User: What surface does this minibinder cover on its target, an isochorismatase hydrolase from Pseudomonadota?

Target sequence: MTQSLSINPTTSALLLMDFQGFVLNNFLTPTAAAEVVSGAAKLLDAARASNMLTIHVTVDFRPGYPEISPRNKLFSYLKDNGVVVPGSEGMKIHPSLTPRDNEPVVVKHRIGAFNGTDLDLLLRARGIETLIVAGITTGGVVLSTVRQAFDLDYDLVVVTDACTDPDEQAHALLIDKILSGQATMTLTDDIESVLQR

Starting binder: MKKKNSNSRLFFIALQMFKNLKRKIKEKVDKDPGDSKAKSQLELAEELVKIAEESGDPEVAAAEYLKLKDRIKRDAQ

Co-folded model of the target and the binder:
């Protein structure tokens, strides 16, 4: 099964999405947070060893939150409850996944990684054709980003043990029934194996 | 009667945030059973999480969460 997976490191990019303290500490149990970070770290190590581009995607806002519309119930809620505070420790990427200088950091202000960001620019500048996707949550950034990337004609690989959601039923449904029609579903071990070849 | 926001993504997030705060308080009580402030905070957290869960409403969950945070802040002064 994994022998059909083929990844060209020069035209592929790893997307590590929303592995920030505020997500890990507020949206997940400690066990789920540790497990998903471990999966992402394995992917990051493999991408670095194969010189494959990694792009880190983060949520952040300017002081005063000019990017948050009152019509946006999710980000208004996070703002009003002190969850997404510019400059706070919670906005930092988990220490195990600290970006290197050659790994771009994309800052978004909505759920999907493409909306209002330079992600598409970065991918086109590097001739990227395949996205390897990991992130939190499966029903949030992963869903929105995979759907949009599919419509942008990227080949897609979703690393299911490096994605998580506090709603386990939503995670399973998306992996098994929705995203599987638009992306290759795989595991961290399979990515490590393919990139070591 | 089910409200439009019952089991919404926002409610799910709000409730998980609340449960994580309760868990931290329980850990504090477990480490120091003589901490009467932490015990009182835990009793309050248990009541407020139950109200939030039964409501199915992210606004109710947010309000109850803030009550617990305010209590913890006051007790630390």
């Amino acid at each position: 099964m994994t022998q059909s997976l083929s990844i060209n490191p020069t035209t592929s990019a790893l997307l590590l999405m929303d592995f920030q303290g505020f997500v890990l500490n507020n949206f997940l149990t400690p066990t789920a947070a540790a497990e998903v970070v471990s999966g992402a770290a394995k992917l990051l190590d493999a991408a670095r060893a194969s010189n494959m581009l990694t792009i880190h995607v983060t949520v952040d806002f300017r002081p005063g939150y000019p990017e948050i519309s009152p019509r946006n119930k999710l980000f208004s809620y996070l703002k009003d409850n002190g969850v997404v505070v510019p400059g706070s420790e919670g906005m930092k990427i988990h220490p195990s996944l600290t970006p290197r200088d050659n790994e771009p950091v994309v800052v978004k202000h909505r759920i999907g990684a493409f909306n209002g960001t330079d992600l598409d620019l970065l991918l086109r500048a590097r001739g990227i054709e395949t996205l390897i996707v990991a992130g939190i949550t499966t029903g949030g950034v992963v869903l929105s980003t995979v759907r949009q990337a599919f419509d942008l004609d990227y080949d897609l690989v979703v690393v299911t043990d490096a994605c998580t959601d506090p709603d386990e039923q939503a995670h399973a449904l998306l992996i098994d029934k929705i995203l599987s029609g638009q992306a290759t579903m795989t595991l961290t071990d399979d990515i490590e194996s393919v990139l070591q070849r | 009667m089910k409200k439009k926001n019952s089991n919404s993504r926002l409610f799910f997030i709000a409730l998980q945030m609340f449960k994580n705060l309760k868990r931290k308080i329980k850990e504090k009580v477990d480490k120091d059973p003589g901490d009467s402030k932490a015990k009182s905070q835990l009793e309050l957290a248990e009541e407020l999480v139950k109200i939030a869960e039964e409501s199915g409403d992210p606004e109710v969950a947010a309000a109850e969460y803030l009550k617990l945070k305010d209590r913890i802040k006051r007790d630390a002064q």

Model: It covers helices and loops around target Asn25 to Pro30, Leu74 to Val83, Thr137 and Asp165 to Asp167. The binder's first helix makes most contacts, with help from its third. All structures and binding effects here are computed, not measured.

User: In the binder, Leu10 touches target Leu74 and Tyr77, while Leu66, in the third helix, grazes target Asn81. How would Leu10 to Tyr plus Leu66 to Lys change the interaction?

Model: They are predicted to strengthen it, and this variant becomes the working design. Tyr10 also reaches target Lys73, Lys66 makes no steady contact, and binder Lys69 gains a hydrogen bond to target Asn81. The ring's wider coverage may help, but neither substitution is isolated.

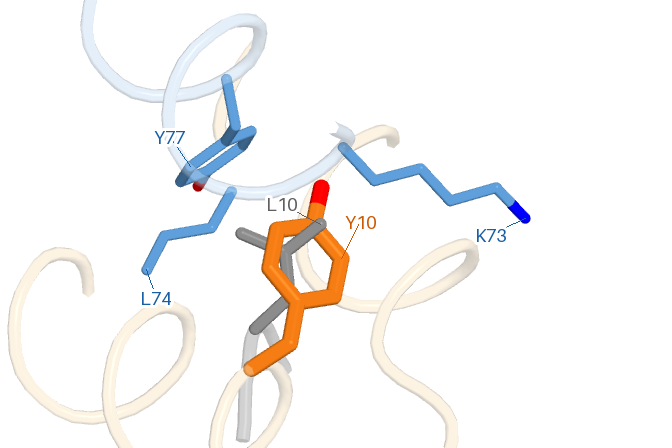
Leu10 to Tyr, with the old side chain gray, the new one orange, and target Lys73, Leu74 and Tyr77 blue. The close-ups each come from a single predicted structure, whose polar contacts are dashed; the text counts only contacts that most of the models share.

User: Tyr10 now lies against target Lys73, Leu74 and Tyr77. Would binding be better or worse after Tyr10 to Asp?

Model: Worse, by prediction. Asp10 holds no lasting contact, and binder Ala14 loses target Tyr77. A short, charged group probably suits this largely nonpolar patch poorly.

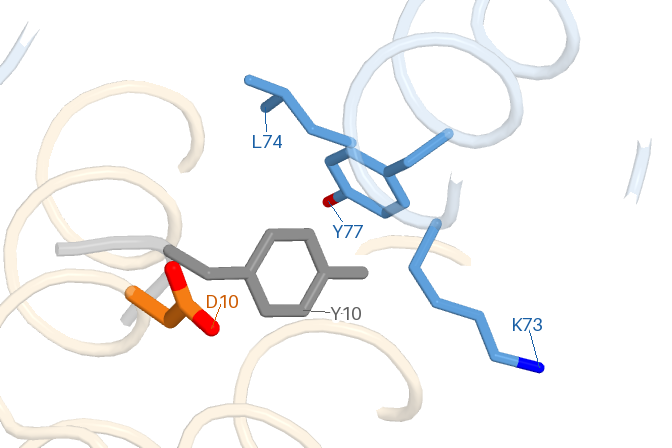
Tyr10 to Asp beside target Lys73, Leu74 and Tyr77.

User: First-helix Gln16 touches target Phe27, Leu28 and Pro166, and third-helix Ala62 touches target Tyr77. Is complex formation favored by Gln16 to Ile with Ala62 to Ile?

Model: It is predicted to be strongly disfavored. No reliable bound arrangement emerges, so contacts cannot explain the drop.

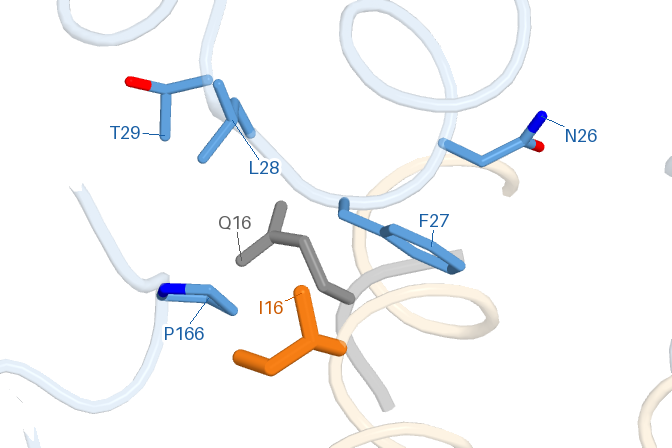
Gln16 to Ile near target Phe27, Leu28 and Pro166.

User: Any benefit from Tyr10 to Val, replacing the ring on target Lys73, Leu74 and Tyr77?

Model: None, it is a predicted liability. Val10 keeps target Leu74 and Tyr77 but seems too short for Lys73, and binder Lys69 loses its hydrogen bond.

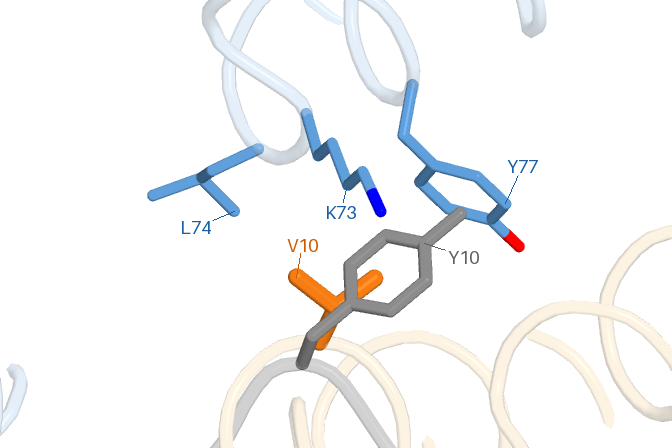
Tyr10 to Val beside target Lys73, Leu74 and Tyr77.

User: Phe12 rests on target Pro166 and Asp167, and Gln16 on target Phe27, Leu28 and Pro166. What would Phe12 to Arg with Gln16 to Met do to the interaction?

Model: The pair is expected to weaken it. Arg12 forms a salt bridge with target Asp167, Met16 trades target Pro166 for Thr29, and binder Lys69 loses its hydrogen bond. The new charge pair apparently cannot offset the losses.

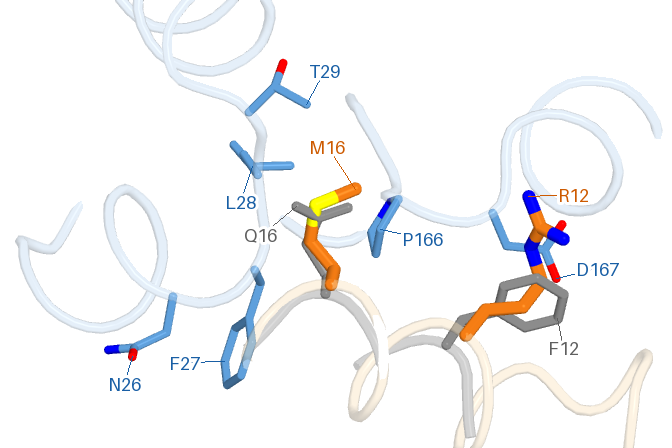
Phe12 to Arg and Gln16 to Met near target Phe27, Leu28, Pro166 and Asp167.

User: Met17 shares a backbone hydrogen bond with target Asn26 and touches target Tyr77 and Val83. Better or worse with Met17 to Thr, plus Gln16 to Ile over target Phe27?

Model: Far worse, according to the prediction. The binder cannot be placed with confidence, leaving each substitution's share unclear.

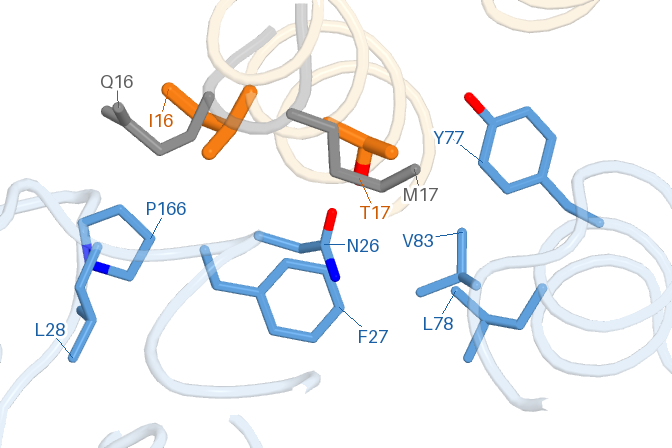
Met17 to Thr and Gln16 to Ile near target Asn26, Phe27 and Val83.

User: Arg9 touches target Gly139. Does Arg9 to Asp favor the complex, together with Gln16 to Thr at target Phe27, Leu28 and Pro166?

Model: The modelled complex is disfavored. Asp9 sits near target Asp165, where like charges probably repel. Thr16 also loses target Pro166, and binder Asn20 loses its hydrogen bond to target Asn26.

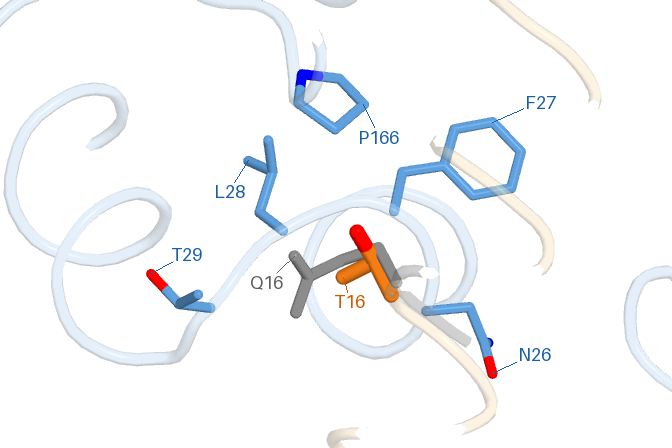
Gln16 to Thr near target Phe27, Leu28 and Pro166.

User: In the third helix, Ala62 rests on target Tyr77, and Tyr65 brushes target Tyr77 and Asn81. Any gain from Ala62 to Gly with Tyr65 to Ile?

Model: No, predicted binding suffers. Gly62 only skims target Tyr77, Ile65 only skims target Asn81, and binder Tyr10 and Lys69 lose those respective partners. Smaller side chains may leave this edge poorly supported.

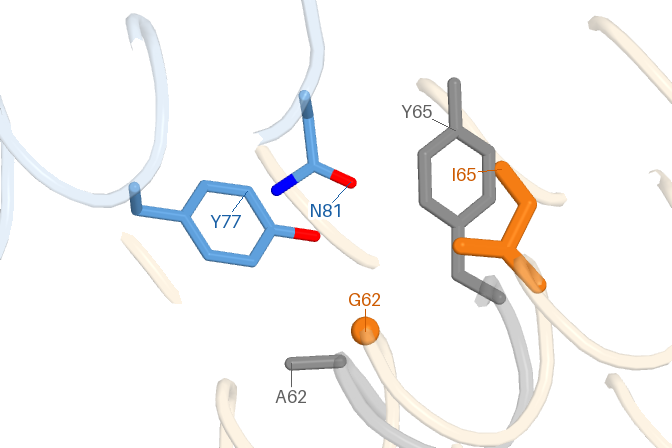
Ala62 to Gly and Tyr65 to Ile beside target Tyr77 and Asn81.

User: Tyr10 covers target Lys73, Leu74 and Tyr77, and Lys69 bonds to target Asn81. How would Tyr10 to Thr with Lys69 to Ser affect the interaction?

Model: They would weaken it, by prediction. Neither new residue keeps a steady contact, probably for lack of reach.

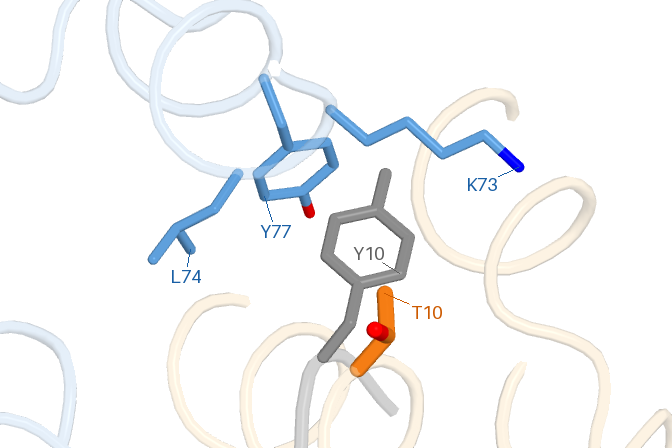
Tyr10 to Thr beside target Lys73, Leu74 and Tyr77.

User: Ile13 touches target Phe27 and Leu74, while Asn20 hydrogen-bonds to the target backbone at Asn25, Asn26 and Leu28. Better or worse after Ile13 to Val and Asn20 to Arg?

Model: Much worse in the prediction, with no trustworthy placement of the binder. Arginine may not fit where the small amide does, though Val13 could contribute too.

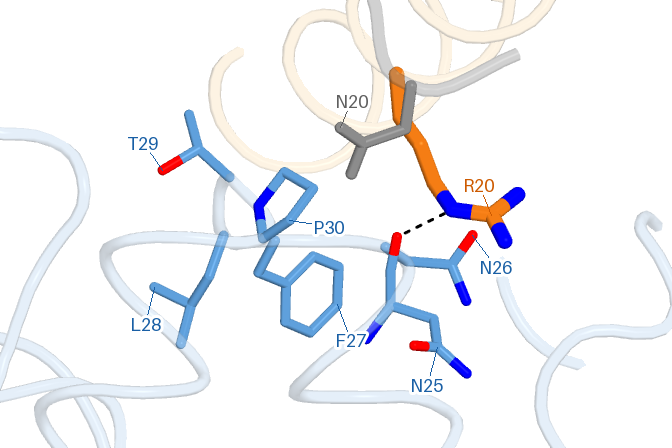
Asn20 to Arg near target Asn25, Asn26 and Leu28.

User: Arg9 meets target Gly139, and Met17 meets target Asn26, Tyr77 and Val83. Is the complex favored or disfavored by Arg9 to Asn with Met17 to Tyr?

Model: Disfavored, as computed. Asn9 hydrogen-bonds to target Asp165 and Asp167, and Tyr17 keeps the backbone bond and adds target Phe27. However, binder positions 10 and 17 both lose target Tyr77. The contacts leave the cause uncertain.

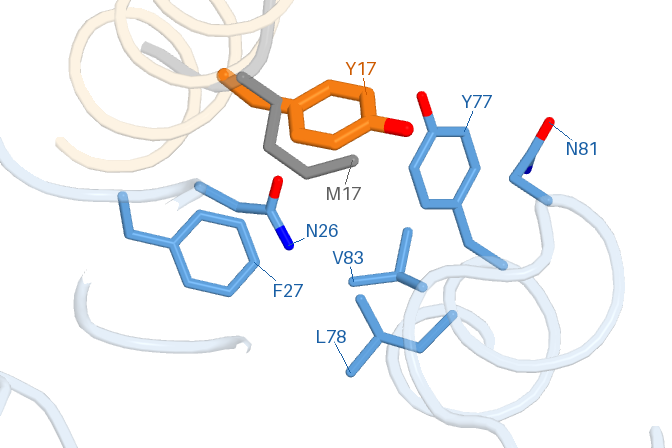
Met17 to Tyr near target Asn26, Phe27, Tyr77 and Val83.

User: First-helix Phe18 has no lasting target contact. Any benefit from Phe18 to Leu?

Model: Yes, a predicted benefit, and Leu18 joins the working design. It makes no steady contact either, but binder Ile13 gains target Pro166, and Ala62's backbone bonds to target Tyr77. Binder Tyr10 and Ala14 lose that tyrosine, and Lys69 loses its bond. The effect looks indirect, perhaps through shifted helix packing.

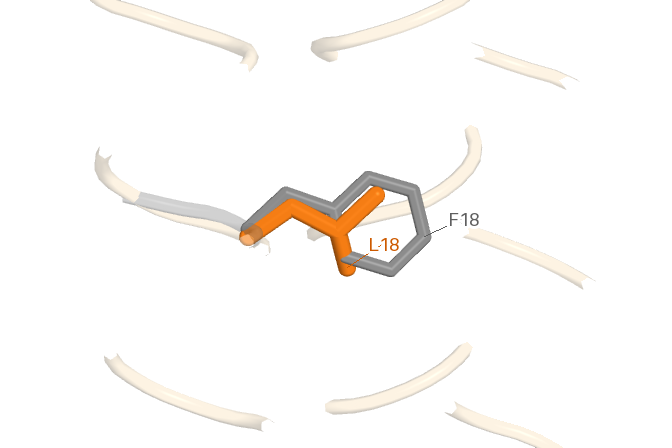
Phe18 to Leu, with no target residue close enough to draw.

User: Asn20 bonds to target Asn25, Asn26 and Leu28, and Tyr65 touches target Asn81. How would Asn20 to Thr with Tyr65 to Phe change the interaction?

Model: They are predicted to weaken it greatly. Phe65 keeps its contact, but Thr20 hardly reaches its partners, and binder Met17 and Ala62 lose their backbone bonds. Losing the amide is the likelier cause, though it is not isolated.

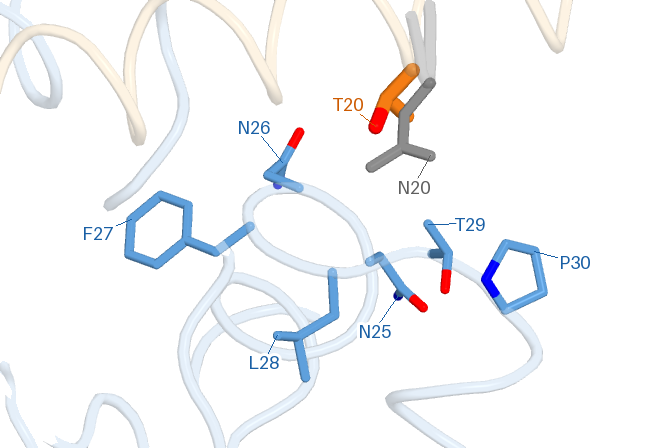
Asn20 to Thr near target Asn25, Asn26 and Leu28.

User: Arg9 now hydrogen-bonds to target Thr137 and Gly139, and Arg23 touches target Pro30. Better or worse after Arg9 to Phe and Arg23 to Phe?

Model: Worse, as modelled. Phe23 keeps target Pro30, and Phe9 lies against target Leu74, Ile111, Gly139 and Gly140. That packing may not repay the lost hydrogen bonds, including binder Ala62's.

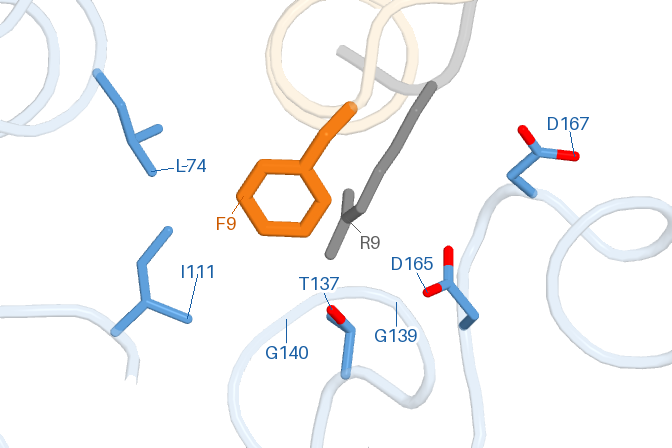
Arg9 to Phe near target Leu74, Ile111, Thr137 and Gly139.

User: Gln16 now touches target Phe27 and Leu28. Does Gln16 to Tyr favor complex formation?

Model: It is heavily disfavored in the prediction. Tyr16 adds target Pro166 and a bond to target Thr29's backbone, but binder Met17 loses its backbone bond, and Tyr10 and Ile13 lose some packing. The bulky ring may displace the helix.

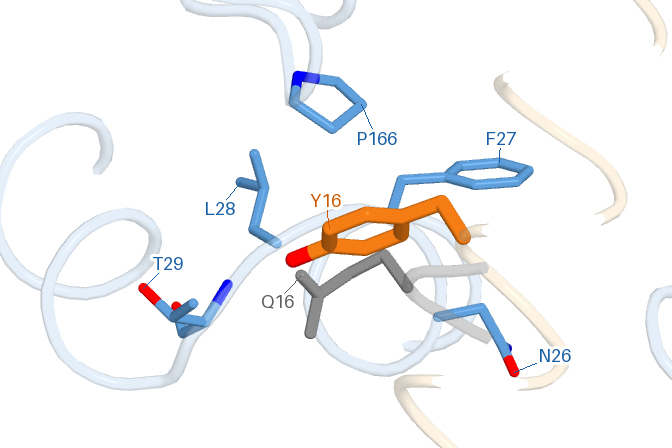
Gln16 to Tyr near target Phe27, Leu28, Thr29 and Pro166.

User: Any benefit from Gln16 to Ile alone, at that same contact with target Phe27 and Leu28?

Model: None, it carries a predicted cost. Ile16 keeps both and reaches target Pro166, which binder Ile13 loses. A branched side chain may fit less well than flexible, polar glutamine.

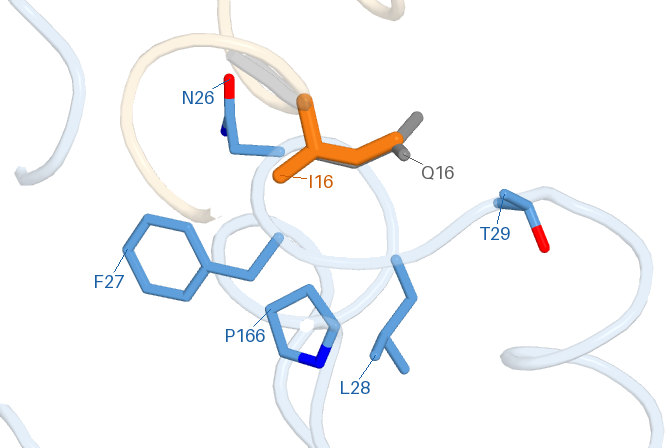
Gln16 to Ile beside target Phe27, Leu28 and Pro166.

User: Phe12 touches target Pro166 and Asp167, while third-helix Pro58 has no steady partner. How would Phe12 to Ala with Pro58 to Ala alter the interaction?

Model: They are expected to strengthen it, and both enter the working design. Ala12 keeps both contacts, and Ala58 has none. Binder Arg9 gains target Asp167 and Ala170, and Tyr65 gains target Val83, though Tyr10 and Met17 shed some packing. Less bulk may allow a closer approach, or removing proline may steady the helix.

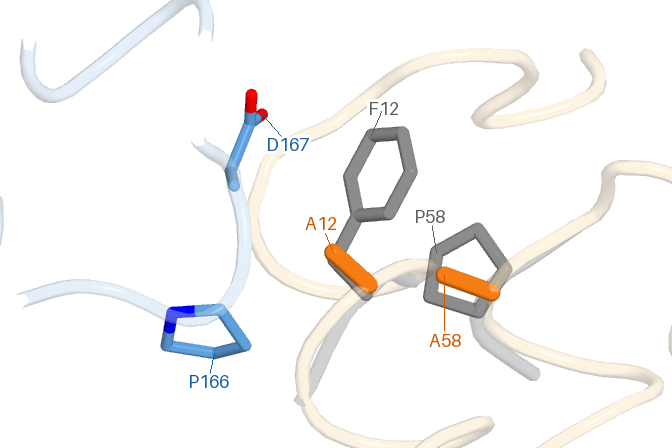
Phe12 to Ala and Pro58 to Ala, with target Pro166 and Asp167.

User: Better or worse after Asn20 to Gln, given asparagine's bonds to target Asn25, Asn26 and Leu28?

Model: Predicted binding is worse. Gln20 touches target Asn26 and Leu28 without those hydrogen bonds, probably because the extra carbon misplaces its amide.

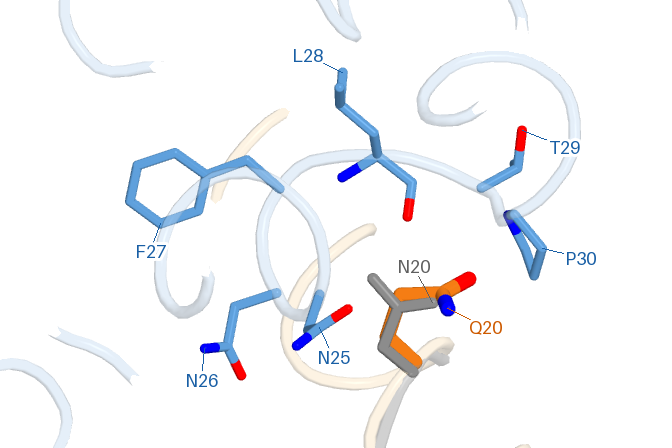
Asn20 to Gln near target Asn25, Asn26 and Leu28.

User: Which design is best overall?

Model: The one carrying Leu10 to Tyr, Phe12 to Ala, Phe18 to Leu, Pro58 to Ala and Leu66 to Lys. It is predicted to bind far better than the start, with a confidently modelled interface.

Final binder: MKKKNSNSRYFAIALQMLKNLKRKIKEKVDKDPGDSKAKSQLELAEELVKIAEESGDAEVAAAEYKKLKDRIKRDAQ

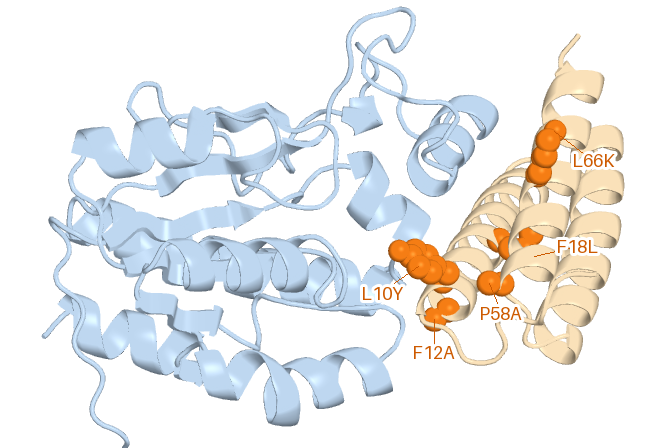
The final complex, with the target pale blue, the binder pale orange and side chains that differ from the start as orange spheres.

User: What does this target want from a binder?

Model: The predictions favor a first helix with Asn20 bonding to the target backbone, Gln16 over target Phe27 and Leu28, and nonpolar Ile13 and Met17 against target Phe27. They favor positive Arg9 by target Thr137 and Asp165, while alanine suffices at position 12. On the third helix, Ala62, Tyr65, Lys66 and Lys69 cover target Tyr77 and Asn81. Tyrosine outranks Asp and Val at position 10, and leucine outranks Phe at 18, although neither holds a steady contact in the final complex.

The predictions argue against replacing Asn20, even with glutamine, and against aromatic or branched residues at 16. Paired substitutions also caution against a negative charge at 9 and against trimming the third helix's contact residues.